User: What is the starting design, and how does it sit on its target?

Model: It is a nanobody against large ribosomal subunit protein uL29 from the Parcubacteria group. The structures here are models, and every effect on binding is computed from them rather than measured.

Target: MKNKELKVKTDQELELSLKEFREKLRKLNFDLAEKKLKNVGEISESRKTIARILTLFRQRAKEGQVLLRKNASEGQAILNKQHGKK

Starting nanobody: QVQLQESGGGLVQPGGSLRLSCAASGRTISGSRASWFRQAPGKEREFVAVAFASDSITFYADSVQGRFTVSRDDAKNTVYLQMNSLKPEDTAVYYCAITEQYSPNDYYVYWGQGTQVTVSS

Numbering is sequential along each chain, not an antibody scheme. The binder lies against a largely helical surface. Its CDR2 residues Phe52, Ile57 and Phe59 gather around target Phe57, while framework Phe37 and Phe47 cover target Ala61, Gly64 and Gln65. Arg33 in CDR1 forms salt bridges with target Asp11 and Glu63, and CDR3 reaches target Val8, Leu67 and His83. This design is the first baseline.

User: What happens with leucine in place of both Phe52 and Ile57, and glutamate in place of Tyr108?

Model: Phe52 rests on target Asp11, Phe57, Arg60 and Ala61, Ile57 on target Glu15, Leu18 and Phe57, and Tyr108 on target His83. The mutant is a poorer predicted binder and is dropped. It has no reliable pose. Reshaping the CDR2 cluster may loosen the fit, but no single replacement can be blamed.

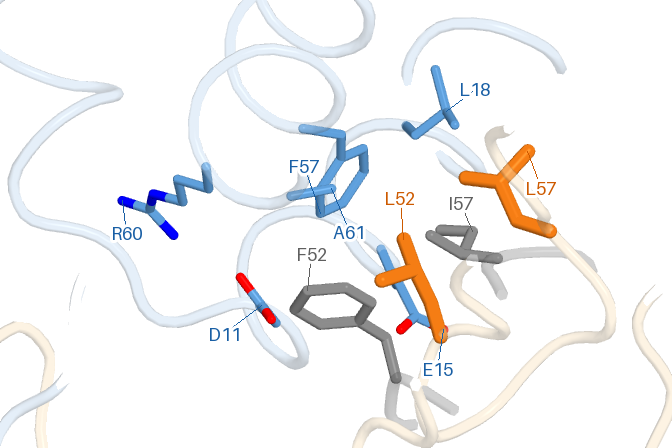
Leucine in place of Phe52 and Ile57 near target Leu18, Phe57 and Ala61, with old side chains gray, new ones orange and target residues blue. Here and below, any dashes link polar atoms that lie close in one sampled model; a bond that most other predictions lack is treated as absent in the text.

User: And glycine in place of Ala53?

Model: The backbone of this CDR2 alanine hydrogen-bonds to target Glu15. Predicted affinity rises, making this mutant the baseline. Gly53 only grazes Glu15, but the pose shifts: binder Phe37, Arg45 and Phe47 gain packing on target Leu68, Ala72 and Gln65, respectively, while Arg33 leaves target Arg60 and Glu63. A more flexible loop may let the framework settle closer.

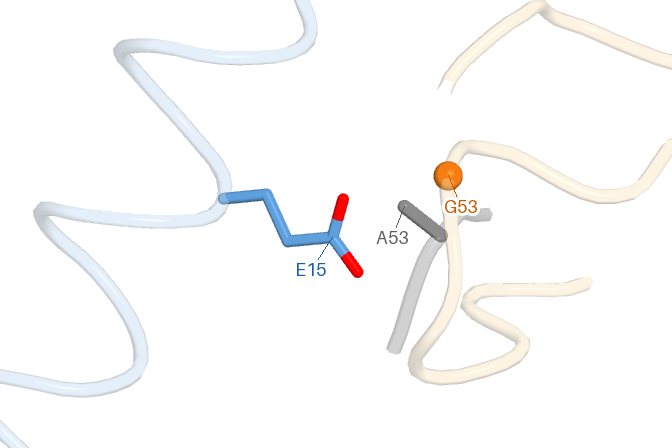
Glycine in place of Ala53, with target Glu15.

User: What about aspartate in place of Ile57, proline in place of Thr99 and isoleucine in place of Tyr110?

Model: Ile57 lies against target Glu15, Leu18 and Phe57. In CDR3, Thr99 brushes target Leu68 and Tyr110 has no lasting contact. The combination is computed to be highly unfavorable, so the baseline stays. No dependable pose emerges. Aspartate could be ill suited to a greasy patch beside a glutamate, and proline could distort CDR3, but their effects cannot be separated.

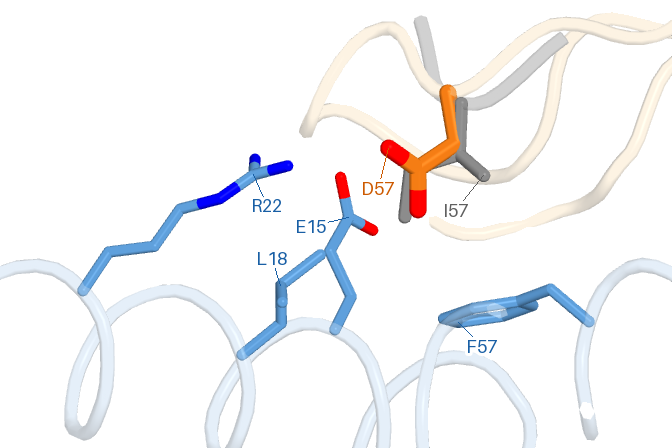
Aspartate in place of Ile57, overlaid on the earlier pose near target Glu15, Leu18, Arg22 and Phe57.

User: How does tyrosine in place of Phe52 fare?

Model: Phe52 sits among target Asp11, Phe57, Arg60 and Ala61. This mutant is expected to be a weaker binder and is not kept. Tyrosine hydrogen-bonds to the backbone of target Phe57 and Ala61, but stops packing on Arg60 and Ala61. The pose moves, and binder Phe59 also loses target Ala61. Accommodating the hydroxyl probably costs more than its hydrogen bonds return.

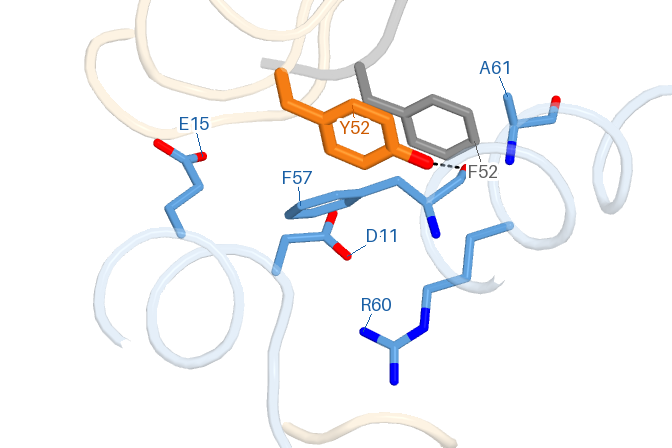
Tyrosine in place of Phe52, among target Asp11, Phe57, Arg60 and Ala61.

User: What does serine in place of Asp106 do?

Model: This CDR3 aspartate skims target Leu79, Asn80 and Lys81. Predicted affinity is essentially unchanged, as is the baseline. Serine gains a hydrogen bond to target Gln82, while binder Tyr107 loses a backbone bond to target Asn80 and Tyr108 leaves target Leu79. These changes may cancel out.

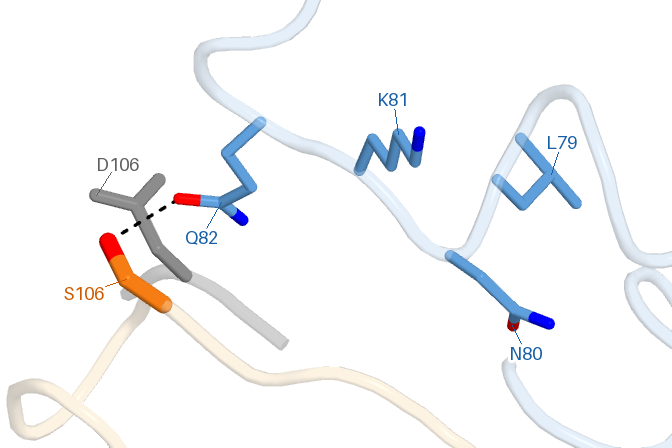
Serine in place of Asp106, near target Leu79, Asn80, Lys81 and Gln82.

User: And aspartate in place of Ser30?

Model: Ser30, in CDR1, makes only glancing contact with target Gln12. The replacement is computed to be unfavorable and is left behind. The aspartate finds no consistent partner, and the contacts do not explain the loss.

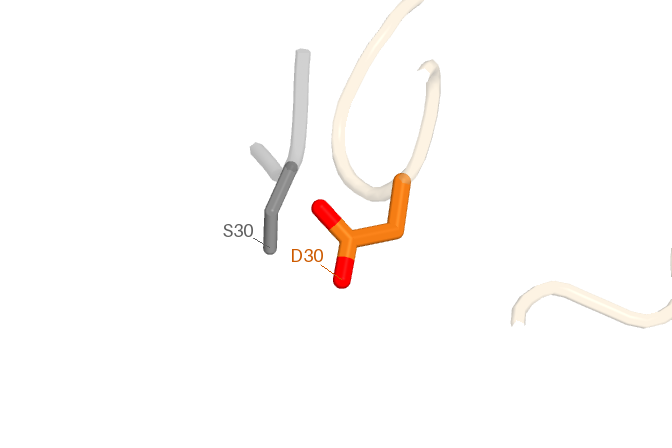
Aspartate in place of Ser30, with no target residue close enough to draw.

User: What about isoleucine in place of Ser54?

Model: Ser54 in CDR2 hydrogen-bonds through its backbone to target Glu15. Predicted affinity falls, and serine stays. The bond survives, but the binder shifts toward target Ala61, giving up packing on target Gln65, Leu68 and Ala72. A bulky nonpolar group may fit badly at this charged edge.

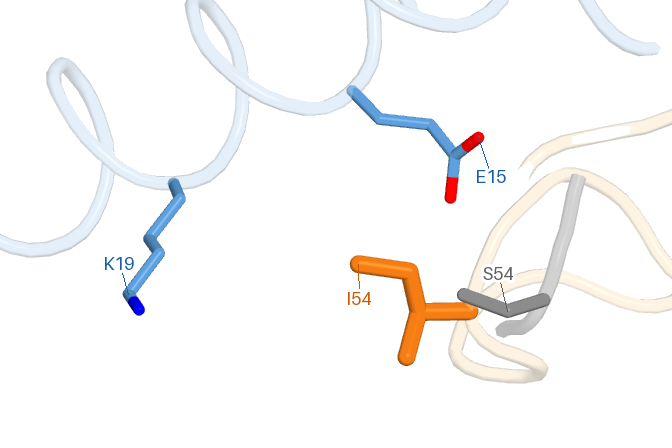
Isoleucine in place of Ser54, beside target Glu15 and Lys19.

User: How about histidine in place of Arg33?

Model: In the baseline, Arg33 forms a salt bridge with target Asp11. The mutant is a much poorer predicted binder and is discarded. The model cannot place it with confidence. Histidine is shorter and usually uncharged, so it probably cannot supply arginine's far-reaching polar contacts.

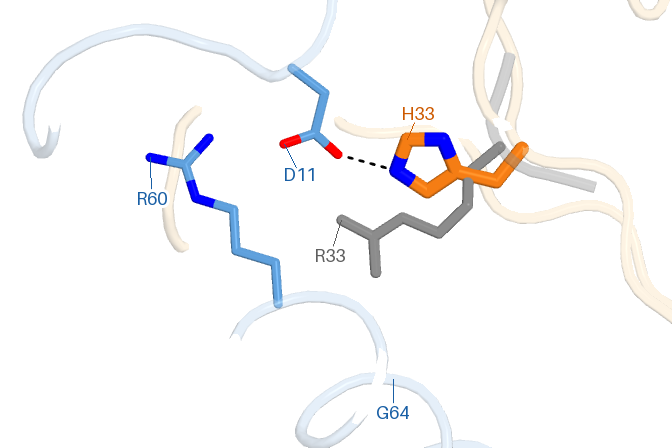
Histidine in place of Arg33, with target Asp11, Arg60 and Gly64.

User: What follows from asparagine in place of Tyr108?

Model: Tyr108 now leans on target Leu79. The replacement is computed to be about neutral and is not adopted. Asparagine holds no steady contact, and binder Tyr107 loses its backbone bond to target Asn80, suggesting that neither interaction contributes much.

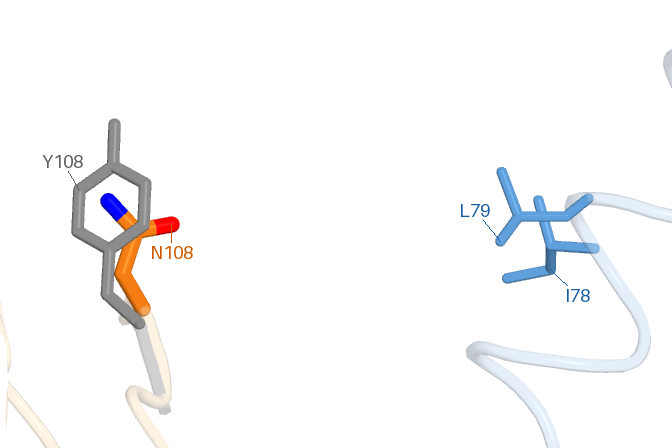
Asparagine in place of Tyr108, near target Ile78 and Leu79.

User: And glutamine in place of Val109?

Model: This CDR3 valine sits against target Leu68. Predicted affinity falls sharply, so the baseline holds. Glutamine leaves Leu68 and just brushes target Ile78 and Gln82. In the shifted pose, the framework loses packing on target Gln65, Leu68 and Ala72, and binder Arg33 approaches the like charge of target Arg60. A polar amide likely undoes a hydrophobic anchor.

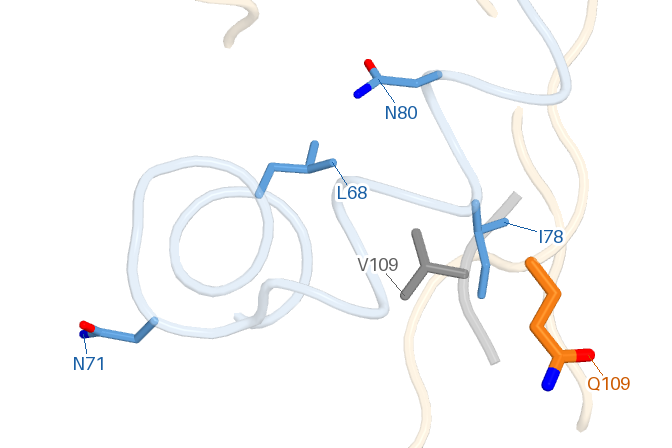
Glutamine in place of Val109, with target Leu68, Asn71, Ile78 and Asn80.

User: What about isoleucine in place of Val109?

Model: The starting point is again valine against target Leu68. This mutant is expected to be a stronger binder and becomes the baseline. Isoleucine keeps Leu68 and also reaches target Leu67 and Asn71, though binder Tyr107 loses its backbone bond to target Asn80. The extra carbon plausibly covers more of the helix while preserving the nonpolar character that glutamine lacks.

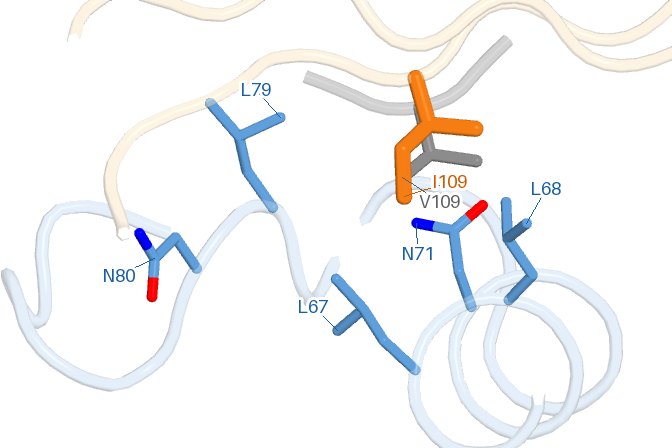
Isoleucine in place of Val109, with target Leu67, Leu68 and Asn71.

User: What happens with asparagine in place of Gly53, valine in place of Pro104 and lysine in place of Tyr108?

Model: Gly53 grazes target Glu15, Pro104 in CDR3 rests on target Val8 and Lys9, and Tyr108 now skims target Lys86. The result is a poorer predicted binder, and none of these is kept. Asn53 and Val104 retain the old partners, Lys108 brushes target Asn80, and binder Phe59 gains target Leu54. Altered loop shapes might be responsible, but the contacts offer no clear cause.

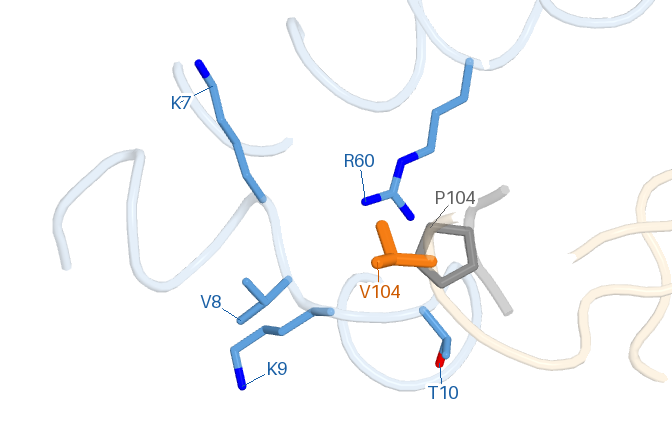
Valine in place of Pro104, near target Val8, Lys9 and Thr10.

User: What does serine in place of Asp106 do on this baseline?

Model: Here Asp106 only just reaches target His83. Predicted affinity again holds roughly level, and aspartate stays. Serine has no persistent partner, while binder Phe37 picks up target Arg69. The charge at this position seems dispensable.

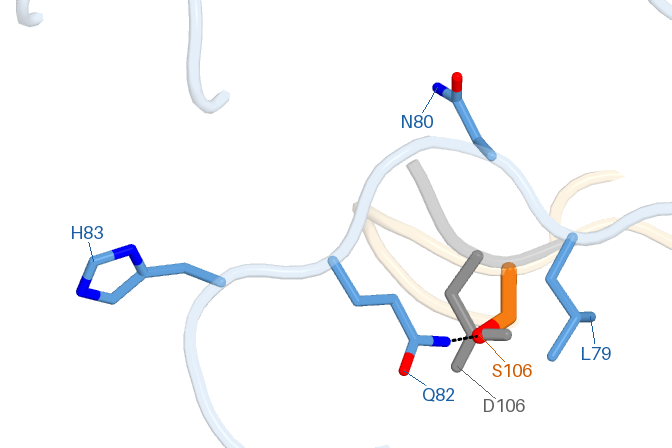
Serine in place of Asp106, near target Asn80, Gln82 and His83.

User: And alanine in place of Gly53, aspartate in place of Asn105 and serine in place of Tyr108?

Model: Gly53 and Tyr108 lightly touch target Glu15 and Lys86, respectively, and Asn105 in CDR3 has no stable contact. The mutant is expected to bind about as well as the baseline, which stands. Ala53 regains its backbone bond to Glu15, Asp105 packs against Lys86 with a backbone hydrogen bond, and Ser108 skims target Lys81 through His83. Binder Phe52 loses target Ala61, so gains and losses may balance.

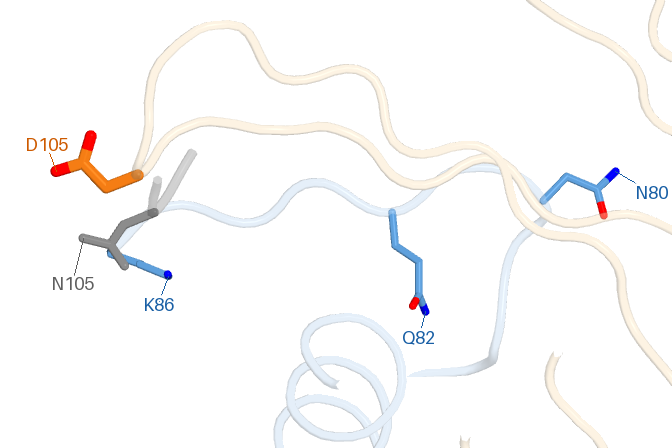
Aspartate in place of Asn105, with target Asn80, Gln82 and Lys86.

User: How does phenylalanine in place of Asp106 fare?

Model: Asp106 still has just its faint contact with target His83. The replacement is computed to be unfavorable and is set aside. The ring finds nothing to rest on consistently. Since serine is tolerated, exposed hydrophobic bulk is a likelier problem than lost charge.

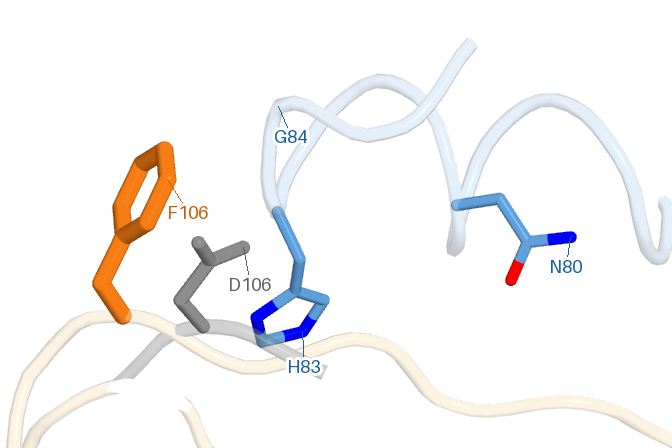
Phenylalanine in place of Asp106, near target Asn80, His83 and Gly84.

User: What about aspartate in place of Ser35, valine in place of Thr99 and serine in place of Tyr108?

Model: Ser35 in CDR1 and Thr99 both graze target Leu68, and Tyr108 grazes target Lys86. Predicted affinity rises, and all three enter the baseline. Asp35 and Val99 now pack against Leu68, while Ser108 brushes target His83. Binder Arg33 trades its salt bridge with target Asp11 for packing on target Ala61 and Gly64 and a hydrogen bond to the Ala61 backbone. Closer enclosure of Leu68 may explain the gain, though no replacement can be credited alone.

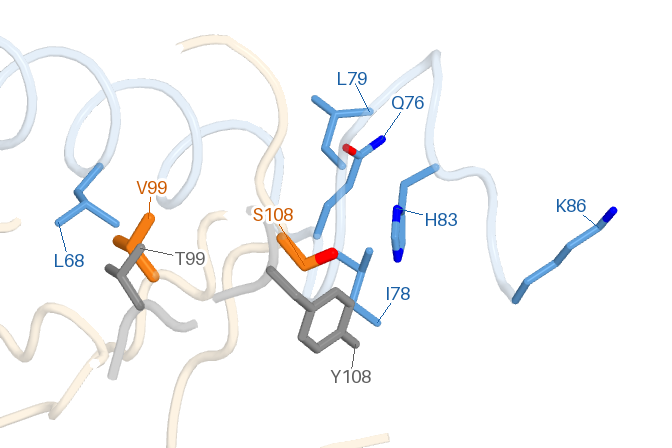
Serine in place of Tyr108 and valine in place of Thr99, with target Leu68, Leu79, His83 and Lys86.

User: Which design is best overall?

Model: This last baseline, which carries Asp35, Gly53, Val99, Ser108 and Ile109. It is a far better predicted binder than the start, with a confidently modeled interface.

Final nanobody: QVQLQESGGGLVQPGGSLRLSCAASGRTISGSRADWFRQAPGKEREFVAVAFGSDSITFYADSVQGRFTVSRDDAKNTVYLQMNSLKPEDTAVYYCAIVEQYSPNDYSIYWGQGTQVTVSS

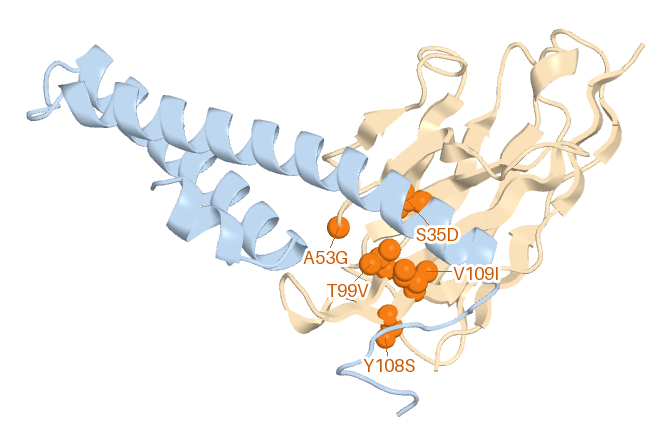
The final complex, with the target pale blue, the binder pale orange and side chains that differ from the start as orange spheres.

User: What does this target want from a binder?

Model: The predictions favor close packing on two patches. Target Leu68 is surrounded by binder Asp35, Phe37, Val99, Ile109 and Trp111, and the clearest preference is for a branched hydrophobic side chain at 109. The patch around target Phe57 and Ala61 is covered by binder Phe52, Ile57 and Phe59, with phenylalanine preferred over tyrosine at 52.

They also favor arginine's long polar side chain at binder position 33, even though its partners change, and small residues at 53 and 54 beside target Glu15. Binder positions 106 and 108 accept small polar residues and appear to carry little of the interface.

They disfavor glutamine at binder position 109, histidine at 33, aspartate at 30 and hydrophobic bulk at 54 or 106. An added hydrogen bond is not expected to help when it comes at the cost of packing on the helices.